Student: An arginine on one of the target's loops sits against the binder. What are the two proteins?

Tutor: The target is a bacterial PDZ domain-containing protein, and its partner is a 91-residue minibinder. All structures and binding effects here come from computation, not measurement.

Student: The target sequence is: MAVAFLSAPQSSAQSKETSPQSGPWQIVETRTVVLRLNTQSGATFVLRDLDGANPRWDVVSEPNPQADVPQADMWSHLQYKSKIVVDDAGKVVGLAIGDKFNFENTELKAGDVIVEANQSSITSGADLSKAVRLAKNDKKDEIEIVYLREGTKHKTKQKIVYK

The starting binder, our first template, is: SLKVDVFDFEVSDDILVSVVNIKLNGVLKIIVFAKDKNDPSKDPELPAVLETDLDDGPYEFVFEFEVGGEDILAVVKYVNGDVDVKVELLN

Predicted complex (target, then binder):
Amino acid sequence: MAVAFLSAPQSSAQSKETSPQSGPWQIVETRTVVLRLNTQSGATFVLRDLDGANPRWDVVSEPNPQADVPQADMWSHLQYKSKIVVDDAGKVVGLAIGDKFNFENTELKAGDVIVEANQSSITSGADLSKAVRLAKNDKKDEIEIVYLREGTKHKTKQKIVYK
Amino acid sequence: SLKVDVFDFEVSDDILVSVVNIKLNGVLKIIVFAKDKNDPSKDPELPAVLETDLDDGPYEFVFEFEVGGEDILAVVKYVNGDVDVKVELLN
């Protein structure tokens, strides 16, 4: 598919600087949405309400973790960046939580390395998610997280919130 | 310097998930859309957007969310400039 066909919903406009179709834009199609992406700035827009009264391009932007996630828990609306931590021998130690996380009511902080959850070793984000799911299926009030902070092992009982 | 990777998943008969990864000028933007096919008049949901600078990996980005009454886990792995995405239902 030619890039020109994707980057330009057709317009007869002659003005170069005022036309979105004449700028550095790319259409990105997915099976759920159509996006419009500025190839220089990364500004991203999603096509909304196409069959309704107000078809429009809405901006796609990173939410404020504390303002735009109304009541996050480790269970129902969880978002975080992590890094797999390995020791000098190449063995996986745990899952380091980055600065992009939305845990609420937690003792965990960016830089903590999660090593266990409810006595199960945690070596990936999927491990953590499944441990939390298992605790929820057992109707537990808490999940015990073992983590490293500055080389020291700590434990916390992270509350599980049910809706 | 722009790279766009699109991953589409039929997570179930009823749920579509799209994960869009945009790399531009050392920044990775991860966008997660989800659609409940049983409600076709509703715009797809936008459960996650995450922007981060890229440095050495490996990284995992984890997103848990609910769509159509189902809990969904999306994991994006970034290793040596390559993106791999997995999406699954949580039991």

Binder strand residue E60 pairs backbones with target S82, touches S124 and hydrogen-bonds to the G125 backbone. Is E60Y enhancing, neutral or detrimental?

Tutor: Detrimental, by prediction. Tyrosine keeps the pairing and reaches target I84, but gives up S124 and G125. Glutamate may better suit the exposed backbone where that target helix begins.

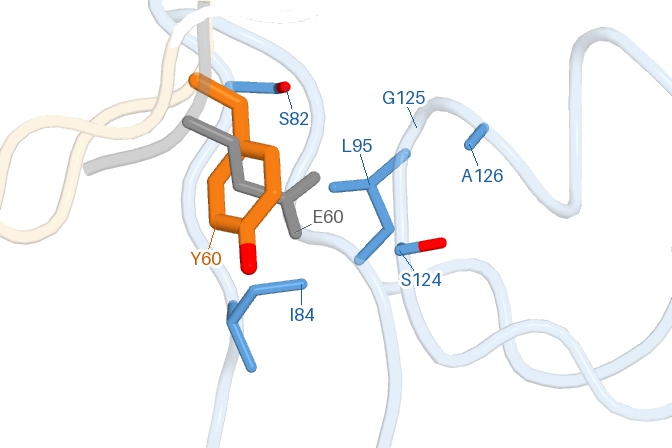
E60Y near target S82, I84 and G125, with the old side chain gray, the new one orange and target residues blue. Dashes in these pictures mark polar contacts in a single prediction; the discussion ignores those that don't recur across predictions.

Student: Binder E88 forms a salt bridge with target K130. Does E88G weaken binding?

Tutor: No, predicted binding is about unchanged. The pose shifts and the bridge disappears, as does binder D71's with target R133. New contacts with target S124 and A126 may compensate.

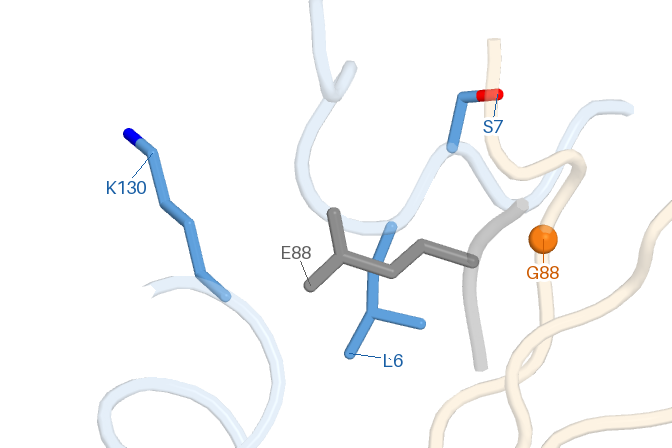
E88G near target K130.

Student: Binder I22 rests on target L37, and loop residue L90 grazes target R133. What does I22V+L90D do to affinity?

Tutor: It leaves predicted affinity much as it was. Valine still reaches L37, while D90 bridges to R133 and binder D71 lets go, apparently a swap of partners.

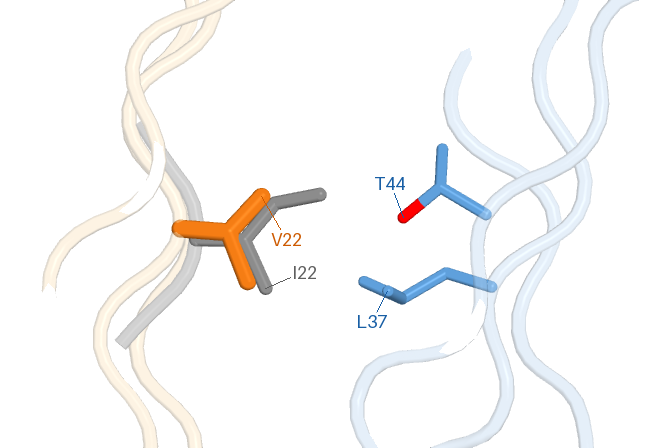
I22V near target L37 and T44.

Student: Back to binder E60, beside target S82, S124 and G125. Is E60T tighter, looser or the same?

Tutor: Looser, as modelled. The pose shifts and even the S82 pairing goes. Threonine is probably too short to stand in for glutamate.

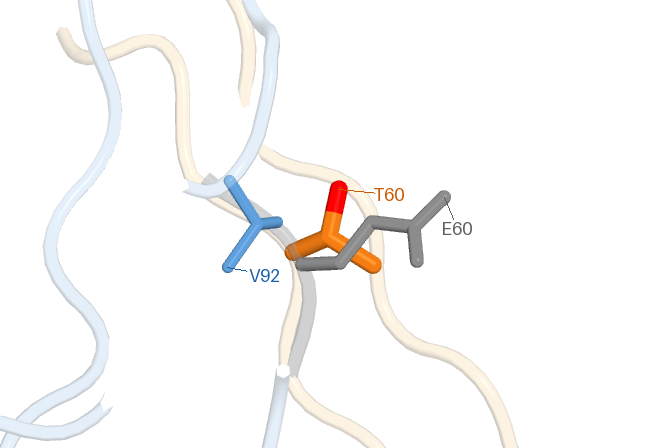
E60T near target V92, with the old binder laid onto the new pose.

Student: How would you classify E60W, at that same site?

Tutor: Computed to be detrimental. Tryptophan keeps the S82 pairing and meets target I84. All three replacements lose S124 and G125, suggesting that ring bulk cannot replace glutamate's polar contact.

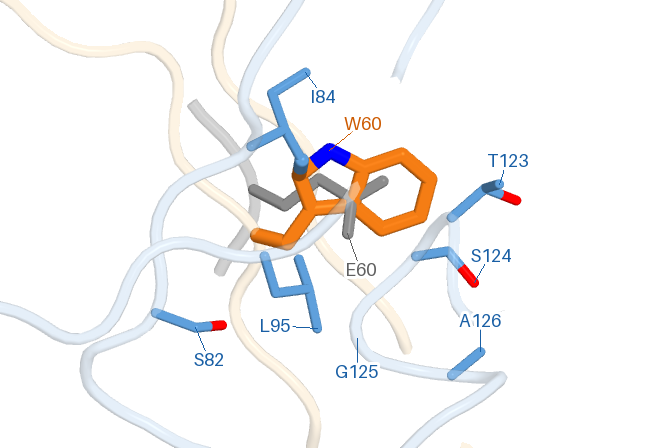
E60W near target S82, I84 and G125.

Student: Binder E64, on the same strand, hydrogen-bonds to target S129. Does E64I make a weaker binder?

Tutor: No, the prediction hardly moves. Isoleucine only brushes target S76, Q79 and S129, so that hydrogen bond seems dispensable.

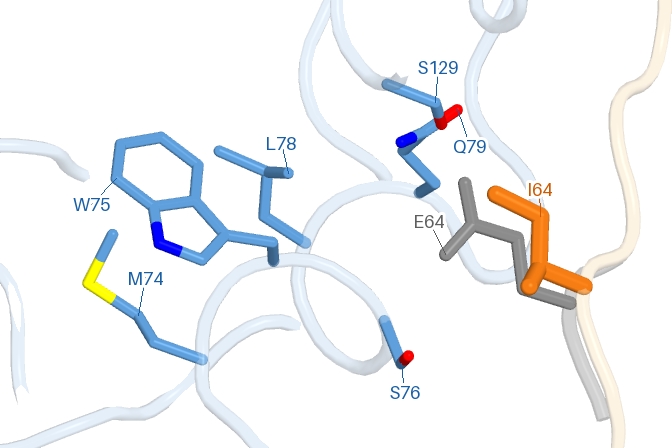
E64I near target S76, Q79 and S129.

Student: Binder loop residue P44 lies against target T32 and V33, its backbone bonded to R48. What does P44E do?

Tutor: It leaves expected affinity about the same. Glutamate finds no lasting partner, and neighboring D43 loses its contacts too. A new bridge from binder K29 to target E62 may offset this.

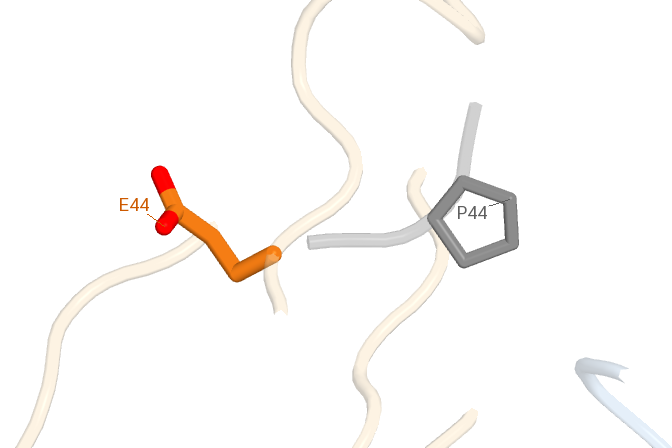
P44E, with the old binder laid onto the new pose and no target residue close enough to draw.

Student: Binder strand residue L16 skims target T32 and that loop arginine, R31. Your verdict on L16E?

Tutor: About the same, computationally. Glutamate bridges to R31, but binder E10 already does, so another acid may add little.

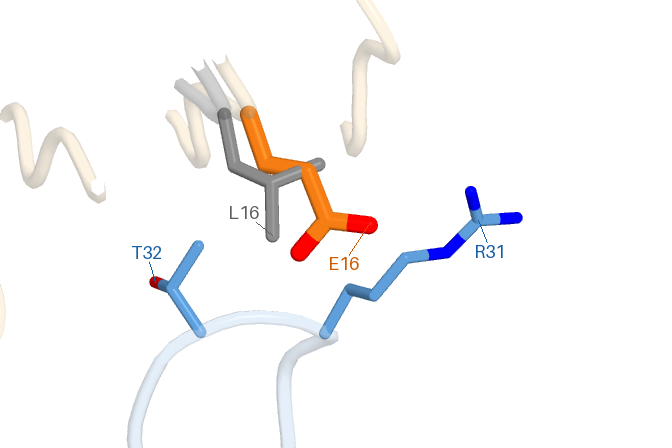
L16E near target R31 and T32.

Student: Binder I31 sits on a strand against target T44 and V60. Which class is I31M?

Tutor: Predicted neutral. Methionine covers the same residues, so either hydrophobic shape seems to fit.

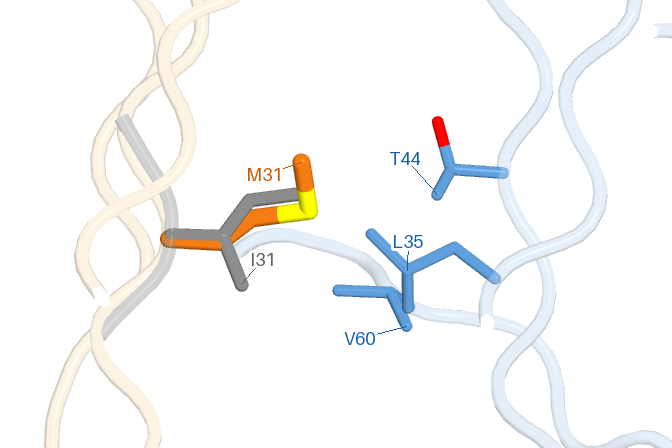
I31M near target L35, T44 and V60.

Student: Binder loop residue G57 scarcely meets target K83, and E64 bonds to target S129. Is G57E+E64H weaker?

Tutor: No, it is predicted stronger and becomes the template. E57 has no steady partner and H64 only grazes target S76 and S129, so the contacts do not explain the gain. Neither replacement can be credited alone.

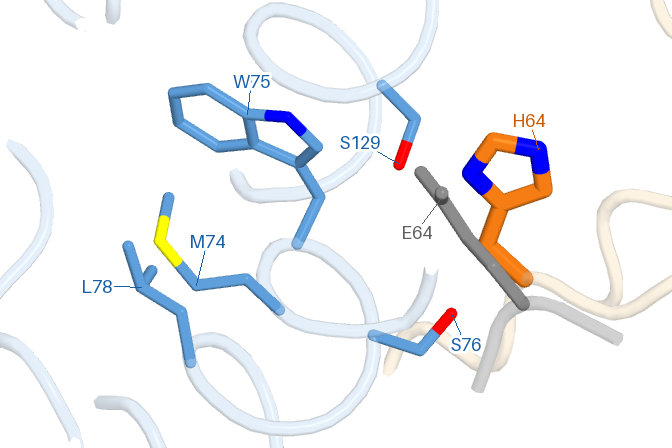
E64H near target S76, L78 and S129.

Student: Binder strand residue D8 touches target T30 and R31 and bonds to the R31 backbone, while P44 contacts target T32, V33 and R48. What does D8F+P44E do?

Tutor: It sharply reduces predicted affinity. F8 touches R31 without the hydrogen bond, E44 is unpartnered, and binder S18 loses its bond to target T30. P44E was tolerated on the earlier template, so I suspect D8F or the combination.

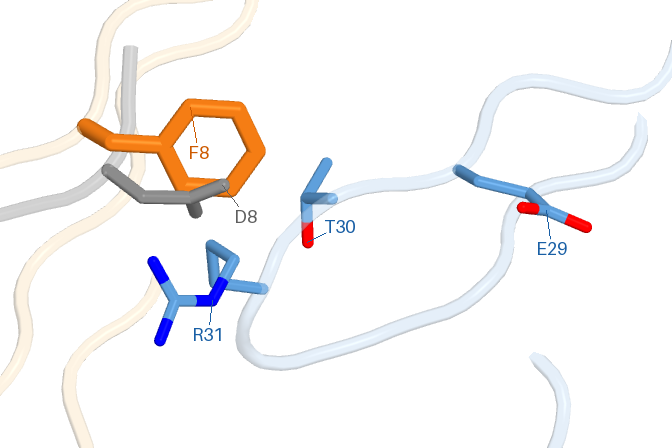
D8F near target E29, T30 and R31.

Student: Nearby, binder E10 lies along target R31 in a salt bridge. Is E10Q tighter, looser or the same?

Tutor: Looser in the model. Glutamine still hydrogen-bonds to R31 and is nearly the same size, which points to the missing charge.

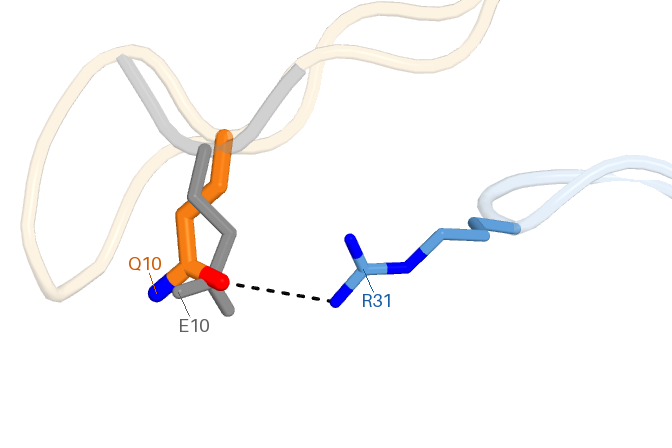
E10Q near target R31.

Student: Binder L16 still only skims target R31 and T32. How do you classify L16V?

Tutor: Predicted enhancing, and it joins the template. Valine settles against T32; its short, branched side chain favors strands and may fit better than leucine or glutamate. Elsewhere, binder residues 49 to 51 trade target Y80 and K81 for Q79 and K100, which may also matter.

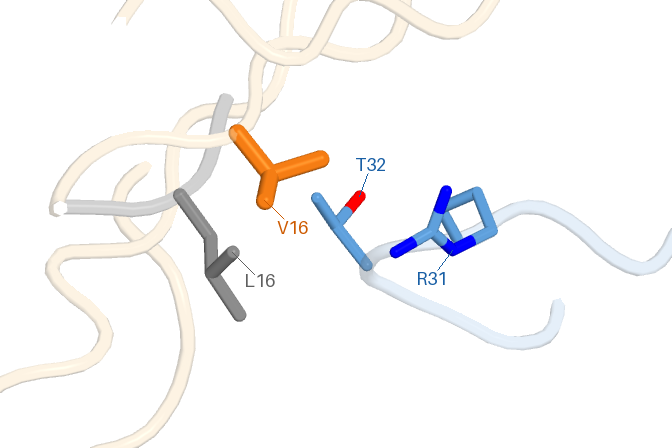
L16V near target R31 and T32.

Student: On binder strands, K35 touches target T32 and L50 touches target K100. Does K35L+L50M weaken binding?

Tutor: Yes, greatly, says the prediction. L35 keeps T32, but M50 moves to target K81, the pose shifts, and backbone bonds to target Q79 and K100 vanish. Losing that arrangement may be the cost, though either replacement could cause it.

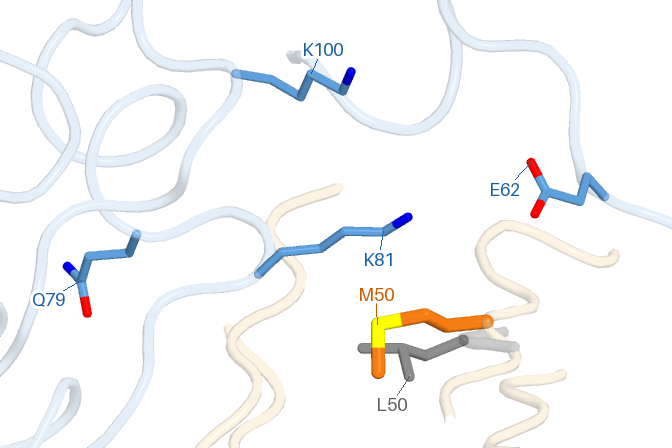
L50M near target Q79, K81 and K100.

Student: Binder strand residue F61 leans on target K81, and F65 brushes target S76 and H77. What does F61Y+F65L do?

Tutor: It changes computed affinity very little. Tyrosine keeps K81 and leucine rests against H77, so these conservative replacements seem to preserve the fit.

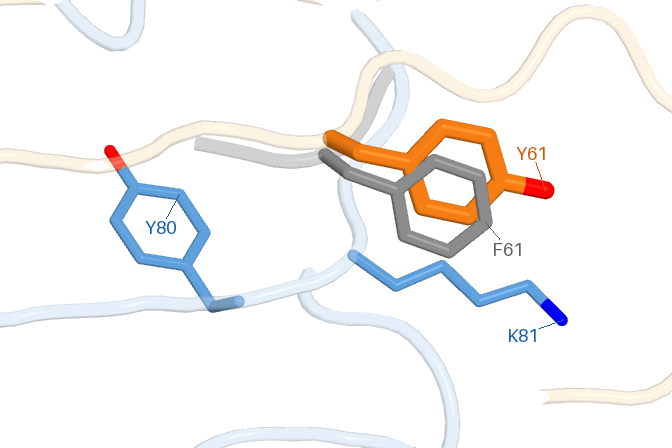
F61Y near target Y80 and K81.

Student: Take F65 again, near target S76 and H77, with L90, which now touches target S129 and bonds through its backbone to R133. Your verdict on F65L+L90F?

Tutor: Looser, by prediction. L65 meets H77, while F90 lies on target S129 and K130 without the R133 bond. Binder D55 also loses its bridge to target K81. F65L was tolerated alongside F61Y, so the bulky F90 is the likelier cause, though it is not isolated.

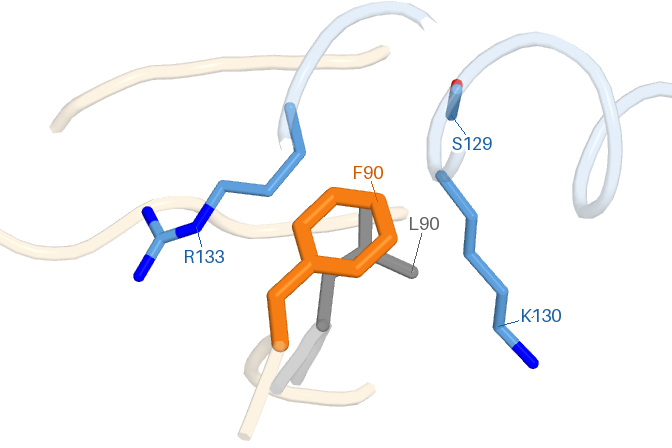
L90F near target S129, K130 and R133.

Student: Binder strand residue V4 covers target V28, and E10 bridges to target R31. Is V4A+E10Q enhancing, neutral or detrimental?

Tutor: Strongly detrimental, as computed. Alanine hardly reaches V28, glutamine keeps only a hydrogen bond, and the pose shifts. E10Q alone cost less on the previous template, so lost hydrophobic contact probably adds to the damage.

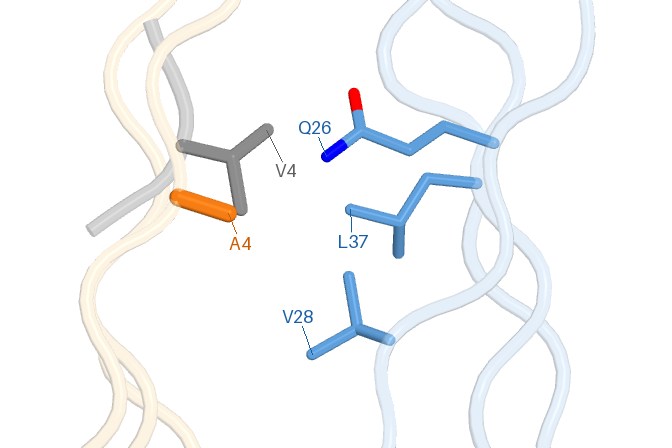
V4A near target Q26, V28 and L37.

Student: Which design comes out best?

Tutor: The one carrying L16V+G57E+E64H, predicted to bind far better than the start: SLKVDVFDFEVSDDIVVSVVNIKLNGVLKIIVFAKDKNDPSKDPELPAVLETDLDDEPYEFVFHFEVGGEDILAVVKYVNGDVDVKVELLN

In its confidently modelled interface, binder E57 does bridge to target K83. H64 bonds to target S129 and pairs backbones with L78, extending the pairing of binder E60 and V62 with target S82 and Y80.

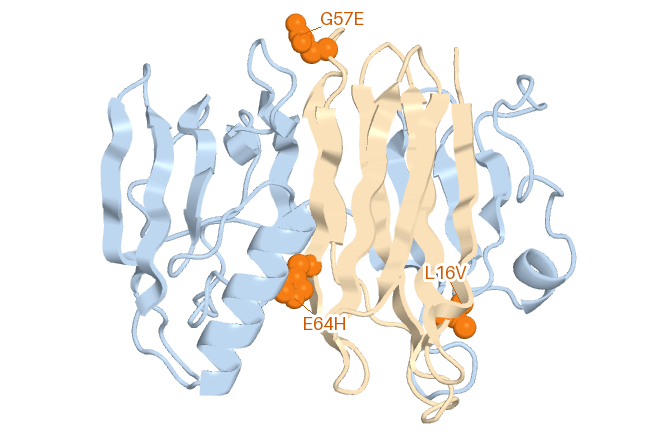
The final complex, with the target pale blue, the binder pale orange and the side chains that differ from the start as orange spheres.

Student: So what does this target want from a binder?

Tutor: Around target T30, R31 and T32, the predictions favor an acid at binder position 10, a compact valine at 16, and probably the polar D8. Binder V4, V20, I22, I31 and F33 supply hydrophobic cover for target V28, V33, L35, L37, V46 and V60, with some latitude at 22 and 31.

Along target L78 to K83, they favor backbone pairing, with E57 and H64 together and glutamate kept at 60, although its G125 bond is absent from the final model.

They disfavor removing the charge at 10, rings or threonine at 60, and changing K35 and L50 together. Less certainly, avoid shrinking V4 or placing phenylalanine at 8 or 90. Added acids at 16 or 90 form salt bridges but bring no predicted gain in these variants.